# Substitutions at an Antibody Interface with a HicB-like Antitoxin

The target is a HicB-like antitoxin of toxin-antitoxin system domain-containing protein from Bacteroidota.

Target sequence: MTITAIIEQGEDGWLVGQLKEFPAVIDQGKTVEELKQNLLAGLQFYLEVQADLTTQEYAGRTYTQESLVA

Starting antibody, heavy and light variable domains: VH: EVQLVESGGGLVQPGGSLRLSCAASGFGTSNSYQHWVRQAPGKGLEWVAYIEVSGGETSYADSVKGRFTISADTSKNTAYLQMNSLRAEDTAVYYCARVVYLYLGDELIIIAYWGQGTLVTVSS VL: DIQMTQSPSSLSASVGDRVTITCRASQSVDDGVAWYQQKPGKAPKLLIYSADNLKSGVPSRFSGSRSGTDFTLTISSLQPEDFATYYCQQVEEDSPGTFGQGTKVEIK

Predicted structure:
């Protein structure tokens, strides 16, 4: 699966981007390369928080976890 | 995944200098603030300084103003704490911490990530 | 500057006890409070962020709550590994992260 950045020109030479597949992930950068790096770090942080919230829903319940590698 | 590693601690005489480093990996340069926090032996946690990673804005605790300087090299994702005119009361474990935030809808989510610390001892 | 007043400064408890630690912020901080556990010689370990979000890998006996500017960390049934010092921290994106003075939880 490809993750896509939608990029616009912002103010004062900044680029602003949003992940198409993860619209809550929005960031900025001075170059496309910097913006992509920021978006990927933002995605990782977003997924970590979402994993915390999902796991907390199972507090007090019996469950197991298995890793999937795609 | 994300990682913070402090280095540069050691034994130094009063009036001396040390430079601490905080190597970060897995972090972006936006929406984050690099902090230094210290803990004297047997004492609580004390905030020392921060730098806004992308913008370079800095702030210092009154106890270190004029003696300590925080900086960042975003190309290396590394922050530094230059400590000058060291005093015995600066003896502590120094932690770097990265504060990262995002908005999830209207909710602001903030997490601080911590390194394992580096010991600074200021003694004659 | 926001002040975080943590209480008690220490407490003694037995395994199985319910433990409650509180922090009061000197002004509104919304949900911007984190809770940490620290054992001697170790870095603080994040337990709770944004007042009530349990960090993955932290046992479900830990919980956080907020009432106005009062924040509470609760351990529902204290375990031997929970004897440690606990800190609250006010956490905002562009300000000093102010800490409470800590609560040492000791075995009775």
């Amino acid at each position: 699966m490809t993750i896509t950045a939608i990029i616009e020109q912002g103010e004062d030479g900044w680029l602003v981007g949003q992940l198409k597949e993860f619209p809550a992930v929005i960031d900025q950068g001075k170059t496309v390369e910097e913006l992509k790096q920021n978006l990927l770090a933002g995605l990782q942080f977003y997924l970590e928080v979402q994993a915390d919230l999902t796991t907390q829903e199972y507090a007090g319940r019996t469950y197991t976890q298995e890793s999937l590698v795609a | 995944e994300v990682q913070l590693v402090e280095s540069g601690g050691g034994l130094v005489q009063p009036g001396g200098s040390l430079r601490l480093s905080c190597a970060a990996s897995g972090f972006g340069t936006s929406n984050s603030y690099q902090h230094w926090v210290r803990q004297a032996p047997g004492k609580g946690l004390e905030w020392v300084a921060y730098i806004e990673v992308s913008g370079g804005e800095t702030s210092y605790a009154d106890s270190v103003k004029g003696r300590f300087t925080i900086s960042a090299d975003t190309s290396k994702n590394t922050a530094y704490l230059q400590m000058n005119s060291l005093r015995a009361e600066d003896t502590a474990v120094y932690y770097c911490a990265r504060v990262v935030y995002l908005y999830l809808g209207d909710e602001l989510i903030i997490i601080a990530y911590w390194g394992q610390g580096t010991l600074v001892t200021v003694s004659s | 500057d926001i002040q975080m007043t943590q209480s008690p400064s220490s407490l003694s408890a037995s395994v199985g006890d319910r433990v409650t630690i509180t922090c009061r912020a000197s002004q509104s901080v919304d949900d911007g409070v984190a809770w940490y556990q620290q054992k001697p010689g170790k870095a603080p370990k994040l337990l709770i962020y944004s007042a009530d979000n349990l960090k993955s890998g932290v046992p479900s006996r830990f919980s956080g709550s907020r009432s106005g500017t009062d924040f509470t960390l609760t351990i529902s049934s204290l375990q031997p590994e929970d004897f440690a010092t606990y800190y609250c921290q006010q956490v905002e994106e562009d300000s000093p992260g102010t800490f409470g003075q800590g609560t040492k939880v000791e075995i009775k």

The structures and the effects on binding described here are computed by a structure prediction model, not measured, and real binding may differ.

## 1. Heavy Ser30Gln

The first substitution is in CDR-H1 of the heavy chain, with residues counted sequentially along each chain. Ser30 is a small polar residue that hydrogen-bonds to Asp27, on a strand of the target. Gln is also polar, but longer. Evaluated with Ser30Gln, this binder is predicted to bind about as strongly as the starting design, which remains the current lead. In the model, Gln30 lies against target Ile26 and Asp27 instead of hydrogen-bonding, while the neighbouring heavy Thr29 moves its hydrogen bonds from target Asn38 to Asp27. The new contact probably just offsets the lost hydrogen bond.

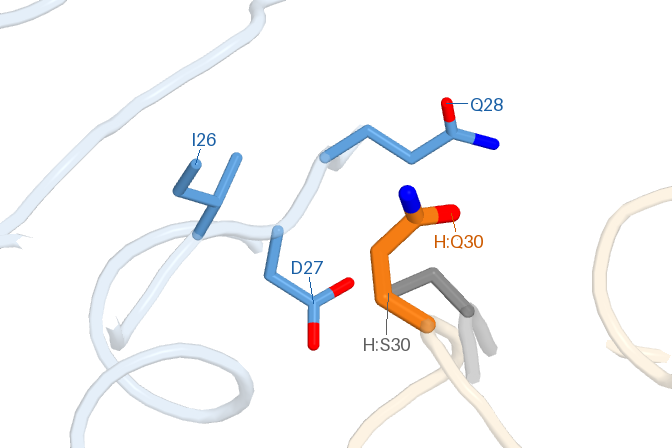
Heavy Ser30Gln, with the old side chain in gray, the new one in orange and target residues Ile26, Asp27 and Gln28 in blue; the old binder is laid onto the new pose. In every panel, a dashed line is a polar contact in that particular model; only those that persist from model to model count as bonds in the text.

## 2. Light Tyr49Phe

Light Tyr49 is a framework residue beside CDR-L2. It hydrogen-bonds to Asp52, on a helix of the target, and its ring rests against the same residue. Phe keeps the ring and removes only the hydroxyl. Provided Tyr49Phe is present, the binder's hold on the target is predicted to loosen, so the current lead stays as it was. The model does not place Phe49 confidently against the target. A likely reason is that Phe cannot replace the hydrogen bond to the acidic Asp52.

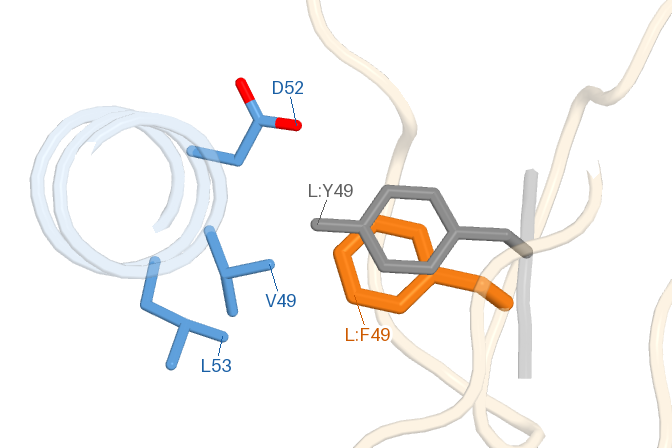
Light Tyr49Phe, shown with target residues Val49, Asp52 and Leu53.

## 3. Heavy Leu102Val

Heavy Leu102, in CDR-H3, sits against target Phe45 and Tyr46, two aromatic residues on a helix. Val is also nonpolar but one carbon shorter. Judged against the current lead, Leu102Val is predicted to confer no real change in binding, and it is not carried forward. Val102 still touches Phe45 and Tyr46 and also reaches target Val49. Around it, heavy Val2 and Phe27 come into contact with Phe45, heavy Leu104 meets target Gln50, and heavy Ile111 leaves Phe45. The site presumably tolerates the smaller side chain because it remains nonpolar.

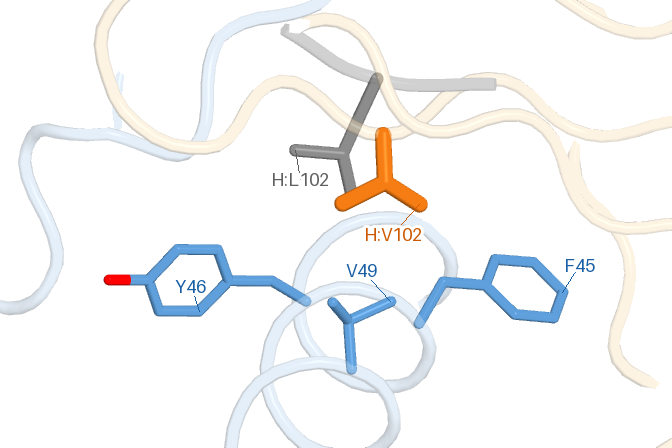
Heavy Leu102Val, shown with target residues Phe45, Tyr46 and Val49.

## 4. Light Leu54Trp

Light Leu54, in CDR-L2, contributes a hydrogen bond from its backbone to target Gln56, near the end of the target's helix. Trp brings a much larger aromatic side chain. One would expect the Leu54Trp variant, on this prediction, to bind the target about as tightly as the current lead, which is retained. The backbone hydrogen bond survives, and the Trp ring now covers target Gln56 and Ala59. In exchange, light Asp52 loses its backbone hydrogen bond to Gln56, and the side chain of light Ser56 loses its hydrogen bond to target Asp52. The added surface may simply be paid for by these losses.

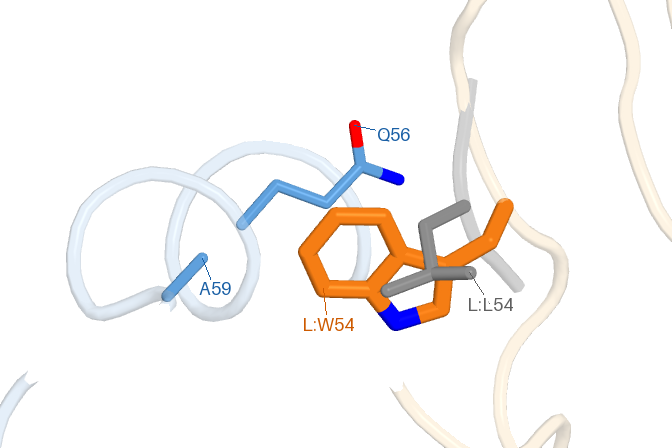
Light Leu54Trp, shown with target residues Gln56 and Ala59.

## 5. Light Tyr49Asn

This variant returns to light Tyr49, with its hydrogen bond to target Asp52 and its ring against that residue. Asn can still form hydrogen bonds, but it is shorter and has no ring. For the Tyr49Asn variant, the predicted binding affinity declines, and the current lead is unchanged. As with Phe, the model gives no reliable placement of the new side chain at the target. Phe has the ring without the hydroxyl, and Asn has polarity without the ring, so the position probably needs both features of Tyr.

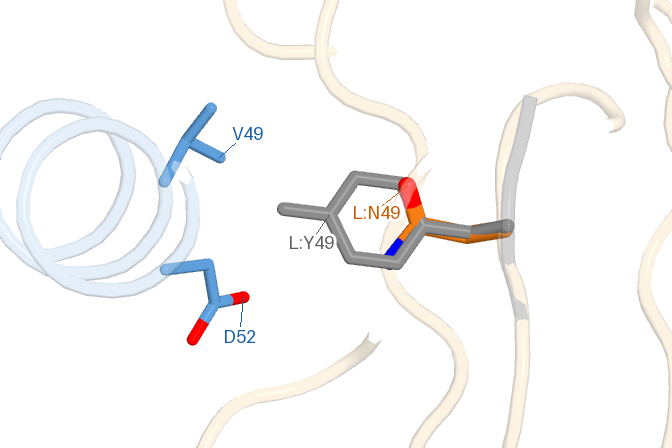
Light Tyr49Asn, shown with target residues Val49 and Asp52; the variant is laid onto the earlier design's pose.

## 6. Light Asn53Ile

Light Asn53, in CDR-L2, makes only slight contact with target Leu53 and Gln56. Ile replaces its polar amide with a branched hydrocarbon side chain. Evaluated with Asn53Ile, this binder is predicted to bind more strongly than the current lead, and it becomes the new one. Ile53 settles against target Leu53, while heavy Tyr113 gives up its packing against target Phe45 and Glu48. The gain plausibly comes from matching a nonpolar side chain to a nonpolar target residue.

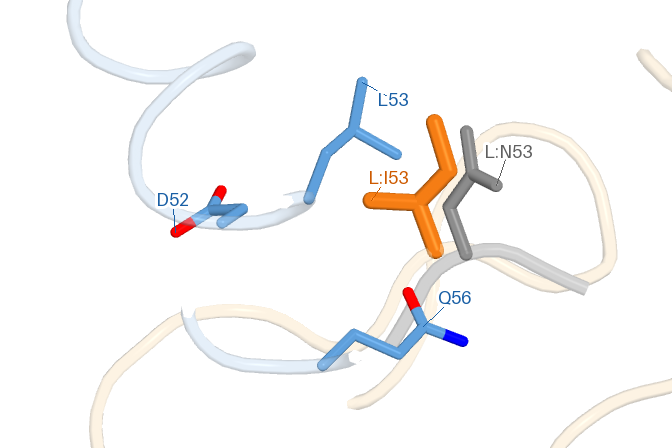
Light Asn53Ile, shown with target residues Asp52, Leu53 and Gln56.

## 7. Heavy Leu104Ile

Heavy Leu104, in CDR-H3, rests against target Tyr46. Ile has the same number of carbons but branches closer to the backbone. Provided Leu104Ile is present, the binder's hold on the target is predicted to stay much the same, so the lead carrying light Ile53 is kept. Ile104 still meets Tyr46 and adds contact with target Val49. On the light chain, Leu54 no longer packs against target Gln56, and Ser56 loses its side-chain hydrogen bond to target Asp52. The two side chains are so alike in size and polarity that a small effect is unsurprising.

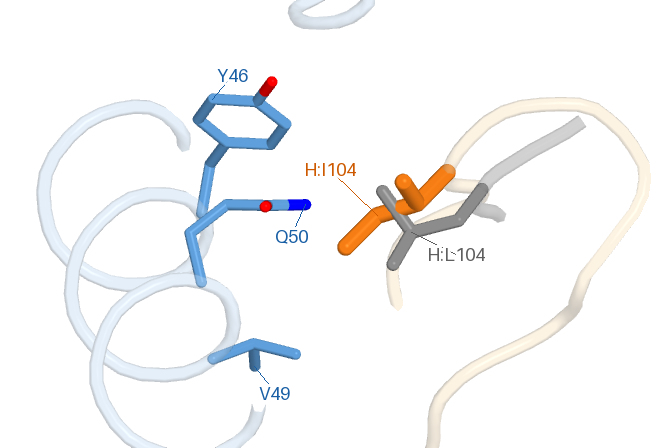
Heavy Leu104Ile, shown with target residues Tyr46, Val49 and Gln50.

## 8. Heavy Tyr101Gly with heavy Ile110Ser

Two CDR-H3 residues change together. Heavy Tyr101 only grazes target Phe45, and heavy Ile110 has no lasting contact with the target. Gly removes the first side chain entirely, and Ser makes the second small and polar. Judged against the current lead, the pair is predicted to confer improved binding, and both substitutions are carried forward. Gly101 still only grazes Phe45, and Ser110 still stands clear of the target. The one new contact is elsewhere, a hydrogen bond from the backbone of heavy Glu1 to target Gln44. These contacts do not explain the gain, and nothing here separates the contribution of one substitution from that of the other.

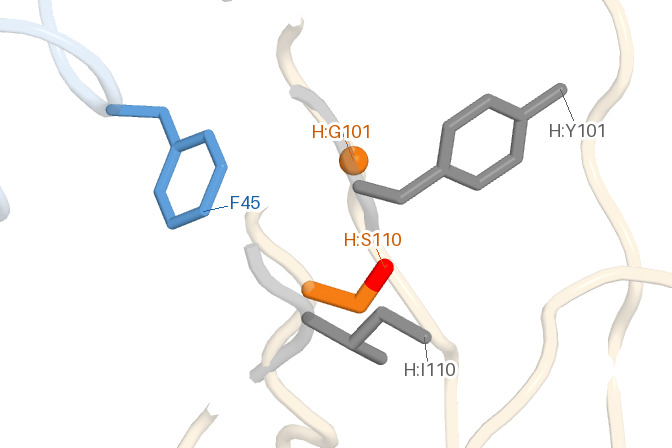
Heavy Tyr101Gly and heavy Ile110Ser, shown with target residue Phe45.

## 9. Heavy Leu102Gln with light Leu54Phe

This variant changes both chains. Heavy Leu102 lies against target Phe45 and Tyr46. Light Leu54 packs against target Gln56 and hydrogen-bonds to it through its backbone. One would expect the Leu102Gln and Leu54Phe variant, as modelled, to bind the target about as tightly as the current lead, which stands. Gln102 keeps its contact with Phe45 and Tyr46, and its side chain hydrogen-bonds to the backbone of target Gly42. Phe54 preserves both of Leu54's contacts. Heavy Tyr113 again packs against Phe45 and Glu48, and light Lys55 forms a salt bridge with Glu48. Gln may offset its polarity with the new hydrogen bond, although the paired design leaves each separate effect unknown.

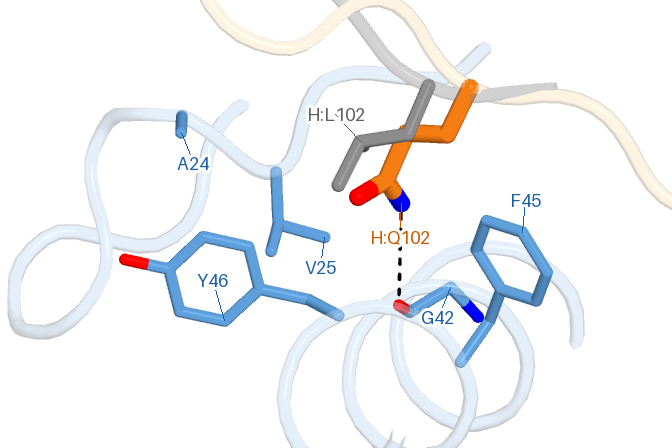
Heavy Leu102Gln, shown with target residues Ala24, Val25, Gly42, Phe45 and Tyr46.

## 10. Light Leu54His

Light Leu54 is changed alone, again starting from its packing and backbone hydrogen bond to target Gln56. His is a polar aromatic residue. For the Leu54His variant, the predicted binding affinity holds steady, and the current lead remains in place. His54 keeps both contacts with Gln56. Light Lys55 gains a salt bridge with target Glu48, while light Ser60 leaves target Ala59. The side chain's identity probably matters little here because the hydrogen bond comes from the backbone.

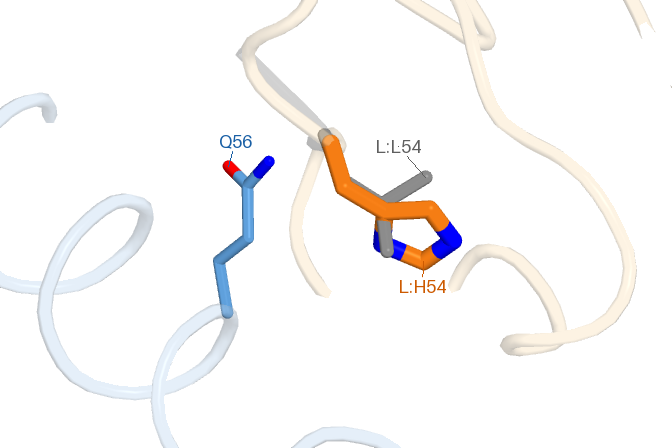
Light Leu54His, shown with target residue Gln56.

## 11. Heavy Ile109Phe with light Leu54Tyr

Heavy Ile109, in CDR-H3, packs against target Val49, and light Leu54 makes its usual contacts with target Gln56. Each is replaced by a larger aromatic residue. Evaluated with Ile109Phe and Leu54Tyr together, this binder is predicted to bind more weakly than the current lead, which is retained. Even so, Phe109 touches both Val49 and target Leu53, and Tyr54 keeps its contacts with Gln56. Light Ser56 loses its side-chain hydrogen bond to target Asp52, and light Ser60 leaves Ala59, while heavy Tyr113 and light Lys55 gain contacts with Phe45 and Glu48 respectively. The contacts do not settle the cause. Position 54 accepts other aromatic residues, which casts some suspicion on the bulk of Phe109, but neither substitution is tested alone.

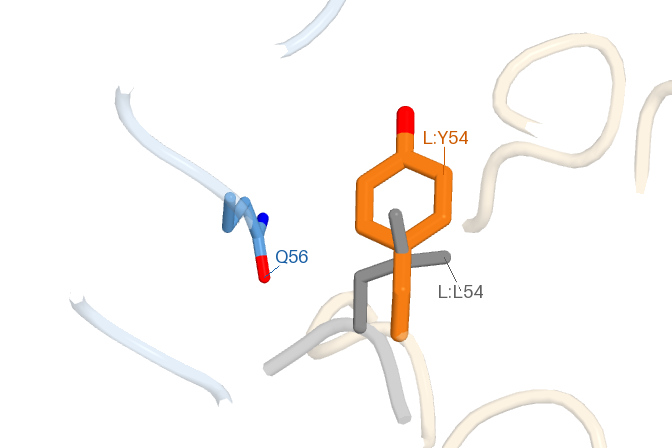
Light Leu54Tyr, shown with target residue Gln56.

## 12. Heavy Ser30Ile

Heavy Ser30, still present in the current lead, hydrogen-bonds to target Asp27. Ile exchanges its hydroxyl for a branched nonpolar side chain. Provided Ser30Ile is present, the binder's hold on the target is predicted to tighten, and the variant becomes the current lead. Ile30 lies against target Asp27 and Gln28, and its backbone hydrogen-bonds to Asp27. Heavy Thr29 turns its hydrogen bonds to Asp27 as well, leaving Glu34 and Asn38, and heavy Leu102 reaches target Val49. The hydrogen bond from Glu1 to Gln44 is lost. Gln at this position also gains packing without a predicted benefit, so the advantage of Ile may lie in being nonpolar, with no amide to bury.

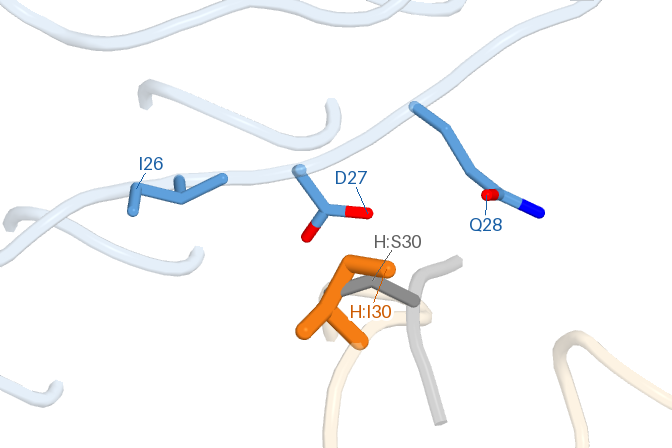
Heavy Ser30Ile, shown with target residues Ile26, Asp27 and Gln28; the old binder is laid onto the new pose.

## 13. Heavy Thr29Ile

Heavy Thr29, next to the new Ile30, hydrogen-bonds to target Asp27 through both its backbone and its side chain. Ile keeps a branched shape but has no hydroxyl. Judged against the current lead, Thr29Ile is predicted to confer greatly diminished binding, and it is dropped. Ile29 has no lasting contact with the target. Heavy Ile30 is displaced too, leaving Asp27 and Gln28 for target Trp14 and Glu34, while the backbone of heavy Gly28 hydrogen-bonds to Asn38. Losing the hydroxyl that bonds to Asp27 is the likely start of this disruption.

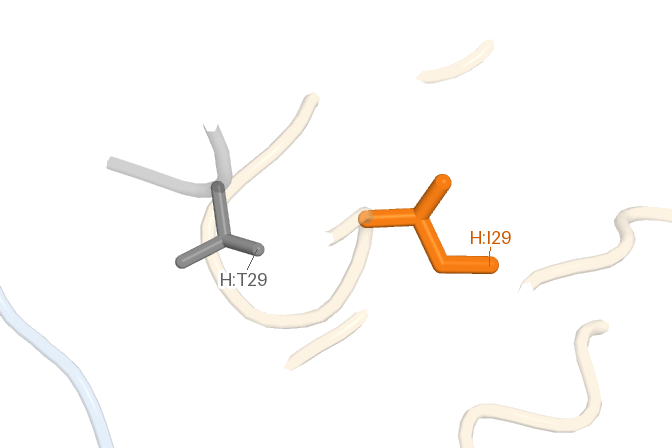
Heavy Thr29Ile, with the old binder laid onto the new pose; no target residue is close enough to be drawn.

## 14. Heavy Val100Thr

Heavy Val100, in CDR-H3, packs against target Phe45. Thr is almost the same size, with a hydroxyl in place of a methyl group. One would expect the Val100Thr variant, by this prediction, to bind the target about as tightly as the current lead, which does not change. Thr100 still rests against Phe45, and heavy Leu102 moves from target Val49 to Ala24. Their similar size probably lets Thr fill the place of Val.

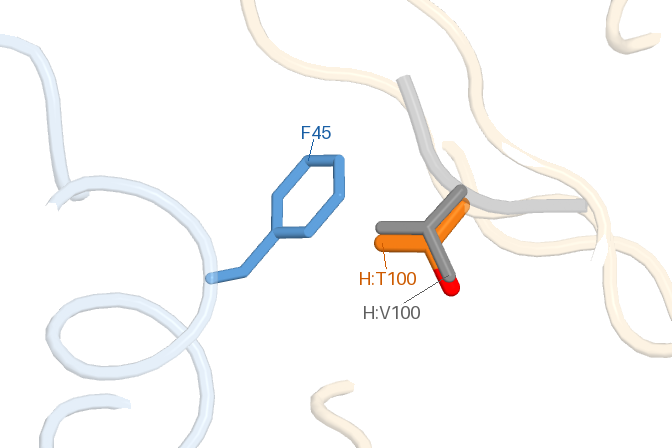
Heavy Val100Thr, shown with target residue Phe45.

## 15. Heavy Leu102Phe

In the current lead, heavy Leu102 touches target Phe45, Tyr46 and Val49. Phe offers a larger, rigid aromatic ring. For the Leu102Phe variant, the predicted binding affinity declines sharply, and Leu102 stays. Phe102 holds on to Tyr46 alone, losing Phe45 and Val49. New contacts between heavy Ile30 and target Ile26, and between light Tyr49 and target Val49, do not make up for this. The ring is probably too bulky for a site that accepts the smaller Val.

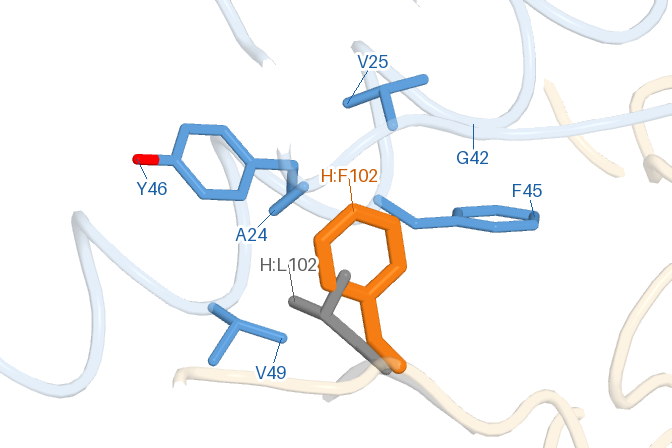
Heavy Leu102Phe, shown with target residues Ala24, Val25, Gly42, Phe45, Tyr46 and Val49.

## 16. Heavy Gly28Leu

Heavy Gly28, in CDR-H1, has no side chain and only brushes target Asp27, Asn38 and Ala41. Leu adds a sizeable nonpolar group. Evaluated with Gly28Leu, this binder is predicted to bind more weakly than the current lead, and Gly28 is kept. Leu28 itself only brushes Ala41. Heavy Phe27 gains contact with Ala41 and Gln44, but the backbones of heavy Thr29 and Ile30 lose their hydrogen bonds to Asp27, and Ile30 shifts its packing from Asp27 to Glu34. The added bulk probably disturbs the neighbouring residues.

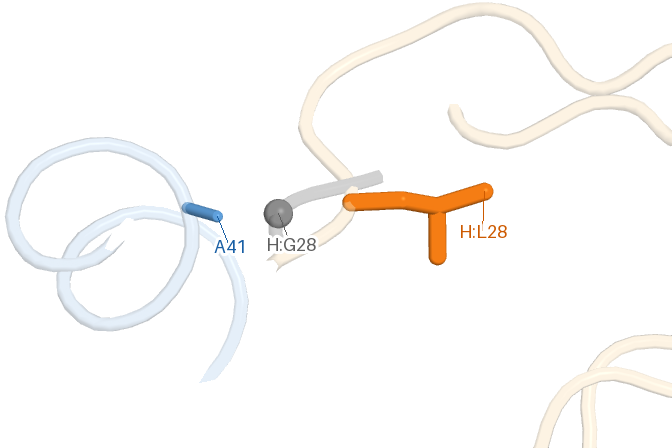
Heavy Gly28Leu, shown with target residue Ala41; the old binder is laid onto the new pose.

## 17. Heavy Leu102Ile

Heavy Leu102 again starts from its contacts with target Phe45, Tyr46 and Val49. Ile keeps the size and nonpolar character but moves the branch nearer the backbone. Provided Leu102Ile is present, the binder's hold on the target is predicted to tighten, and the variant becomes the current lead. Ile102 keeps Phe45 and Tyr46 and exchanges Val49 for Ala24. Its shape may suit the site better, though the contacts alone do not show why it should surpass Leu.

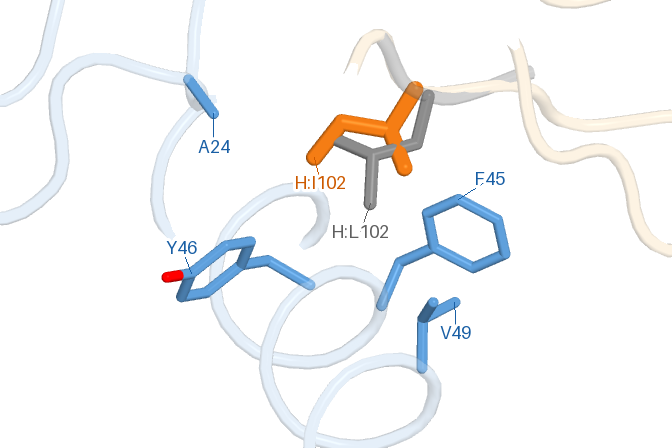
Heavy Leu102Ile, shown with target residues Ala24, Phe45, Tyr46 and Val49.

## The final design

The best design overall is this last lead, which carries heavy Ser30Ile, Tyr101Gly, Leu102Ile and Ile110Ser together with light Asn53Ile. It is predicted to bind far better than the starting antibody, and its modelled interface is confident.

Final antibody, heavy and light variable domains: VH: EVQLVESGGGLVQPGGSLRLSCAASGFGTINSYQHWVRQAPGKGLEWVAYIEVSGGETSYADSVKGRFTISADTSKNTAYLQMNSLRAEDTAVYYCARVVGIYLGDELISIAYWGQGTLVTVSS VL: DIQMTQSPSSLSASVGDRVTITCRASQSVDDGVAWYQQKPGKAPKLLIYSADILKSGVPSRFSGSRSGTDFTLTISSLQPEDFATYYCQQVEEDSPGTFGQGTKVEIK

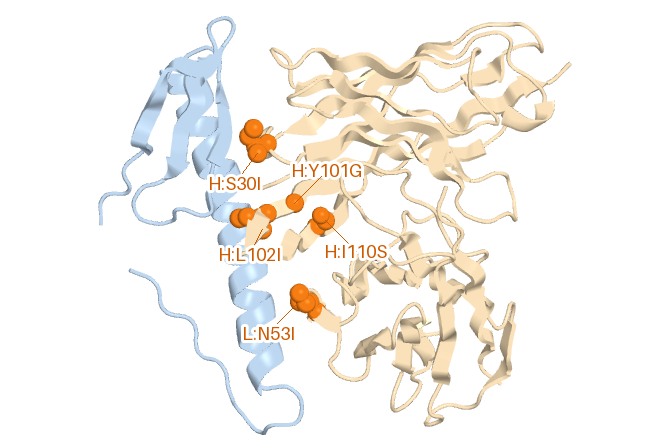
The whole final complex, with the target in pale blue, the binder in pale orange and the side chains that differ from the start as orange spheres.

## What this target wants from a binder

The predictions favor a CDR-H1 that meets the target strand around Asp27 with a polar residue beside a nonpolar one. Heavy Thr29 should keep its hydroxyl, and heavy position 30 does best with Ile, while Gln merely matches Ser. Heavy position 28 is better left as Gly than filled with Leu.

In CDR-H3, the helix residues Phe45, Tyr46 and Val49 call for nonpolar side chains of moderate size. At heavy position 102, Ile is favored, Val is tolerated, and Phe is strongly disfavored; Gln is tolerated alongside a light-chain change. Heavy positions 100 and 104 accept close relatives of their original residues. Phe at heavy position 109 is a doubtful choice, since it is tested only in a pair. Gly101 and Ser110 are worth keeping together, for reasons the contacts do not reveal.

On the light chain, Tyr49 should stay, because target Asp52 appears to need both its hydroxyl and its ring. Ile at position 53 suits target Leu53 better than Asn does. Position 54 is permissive, accepting Trp or His with little change, so it offers little to gain among the residues tried. Light Lys55 forms a salt bridge with target Glu48 in the final model, which makes a positive charge there sensible, although no substitution tests it.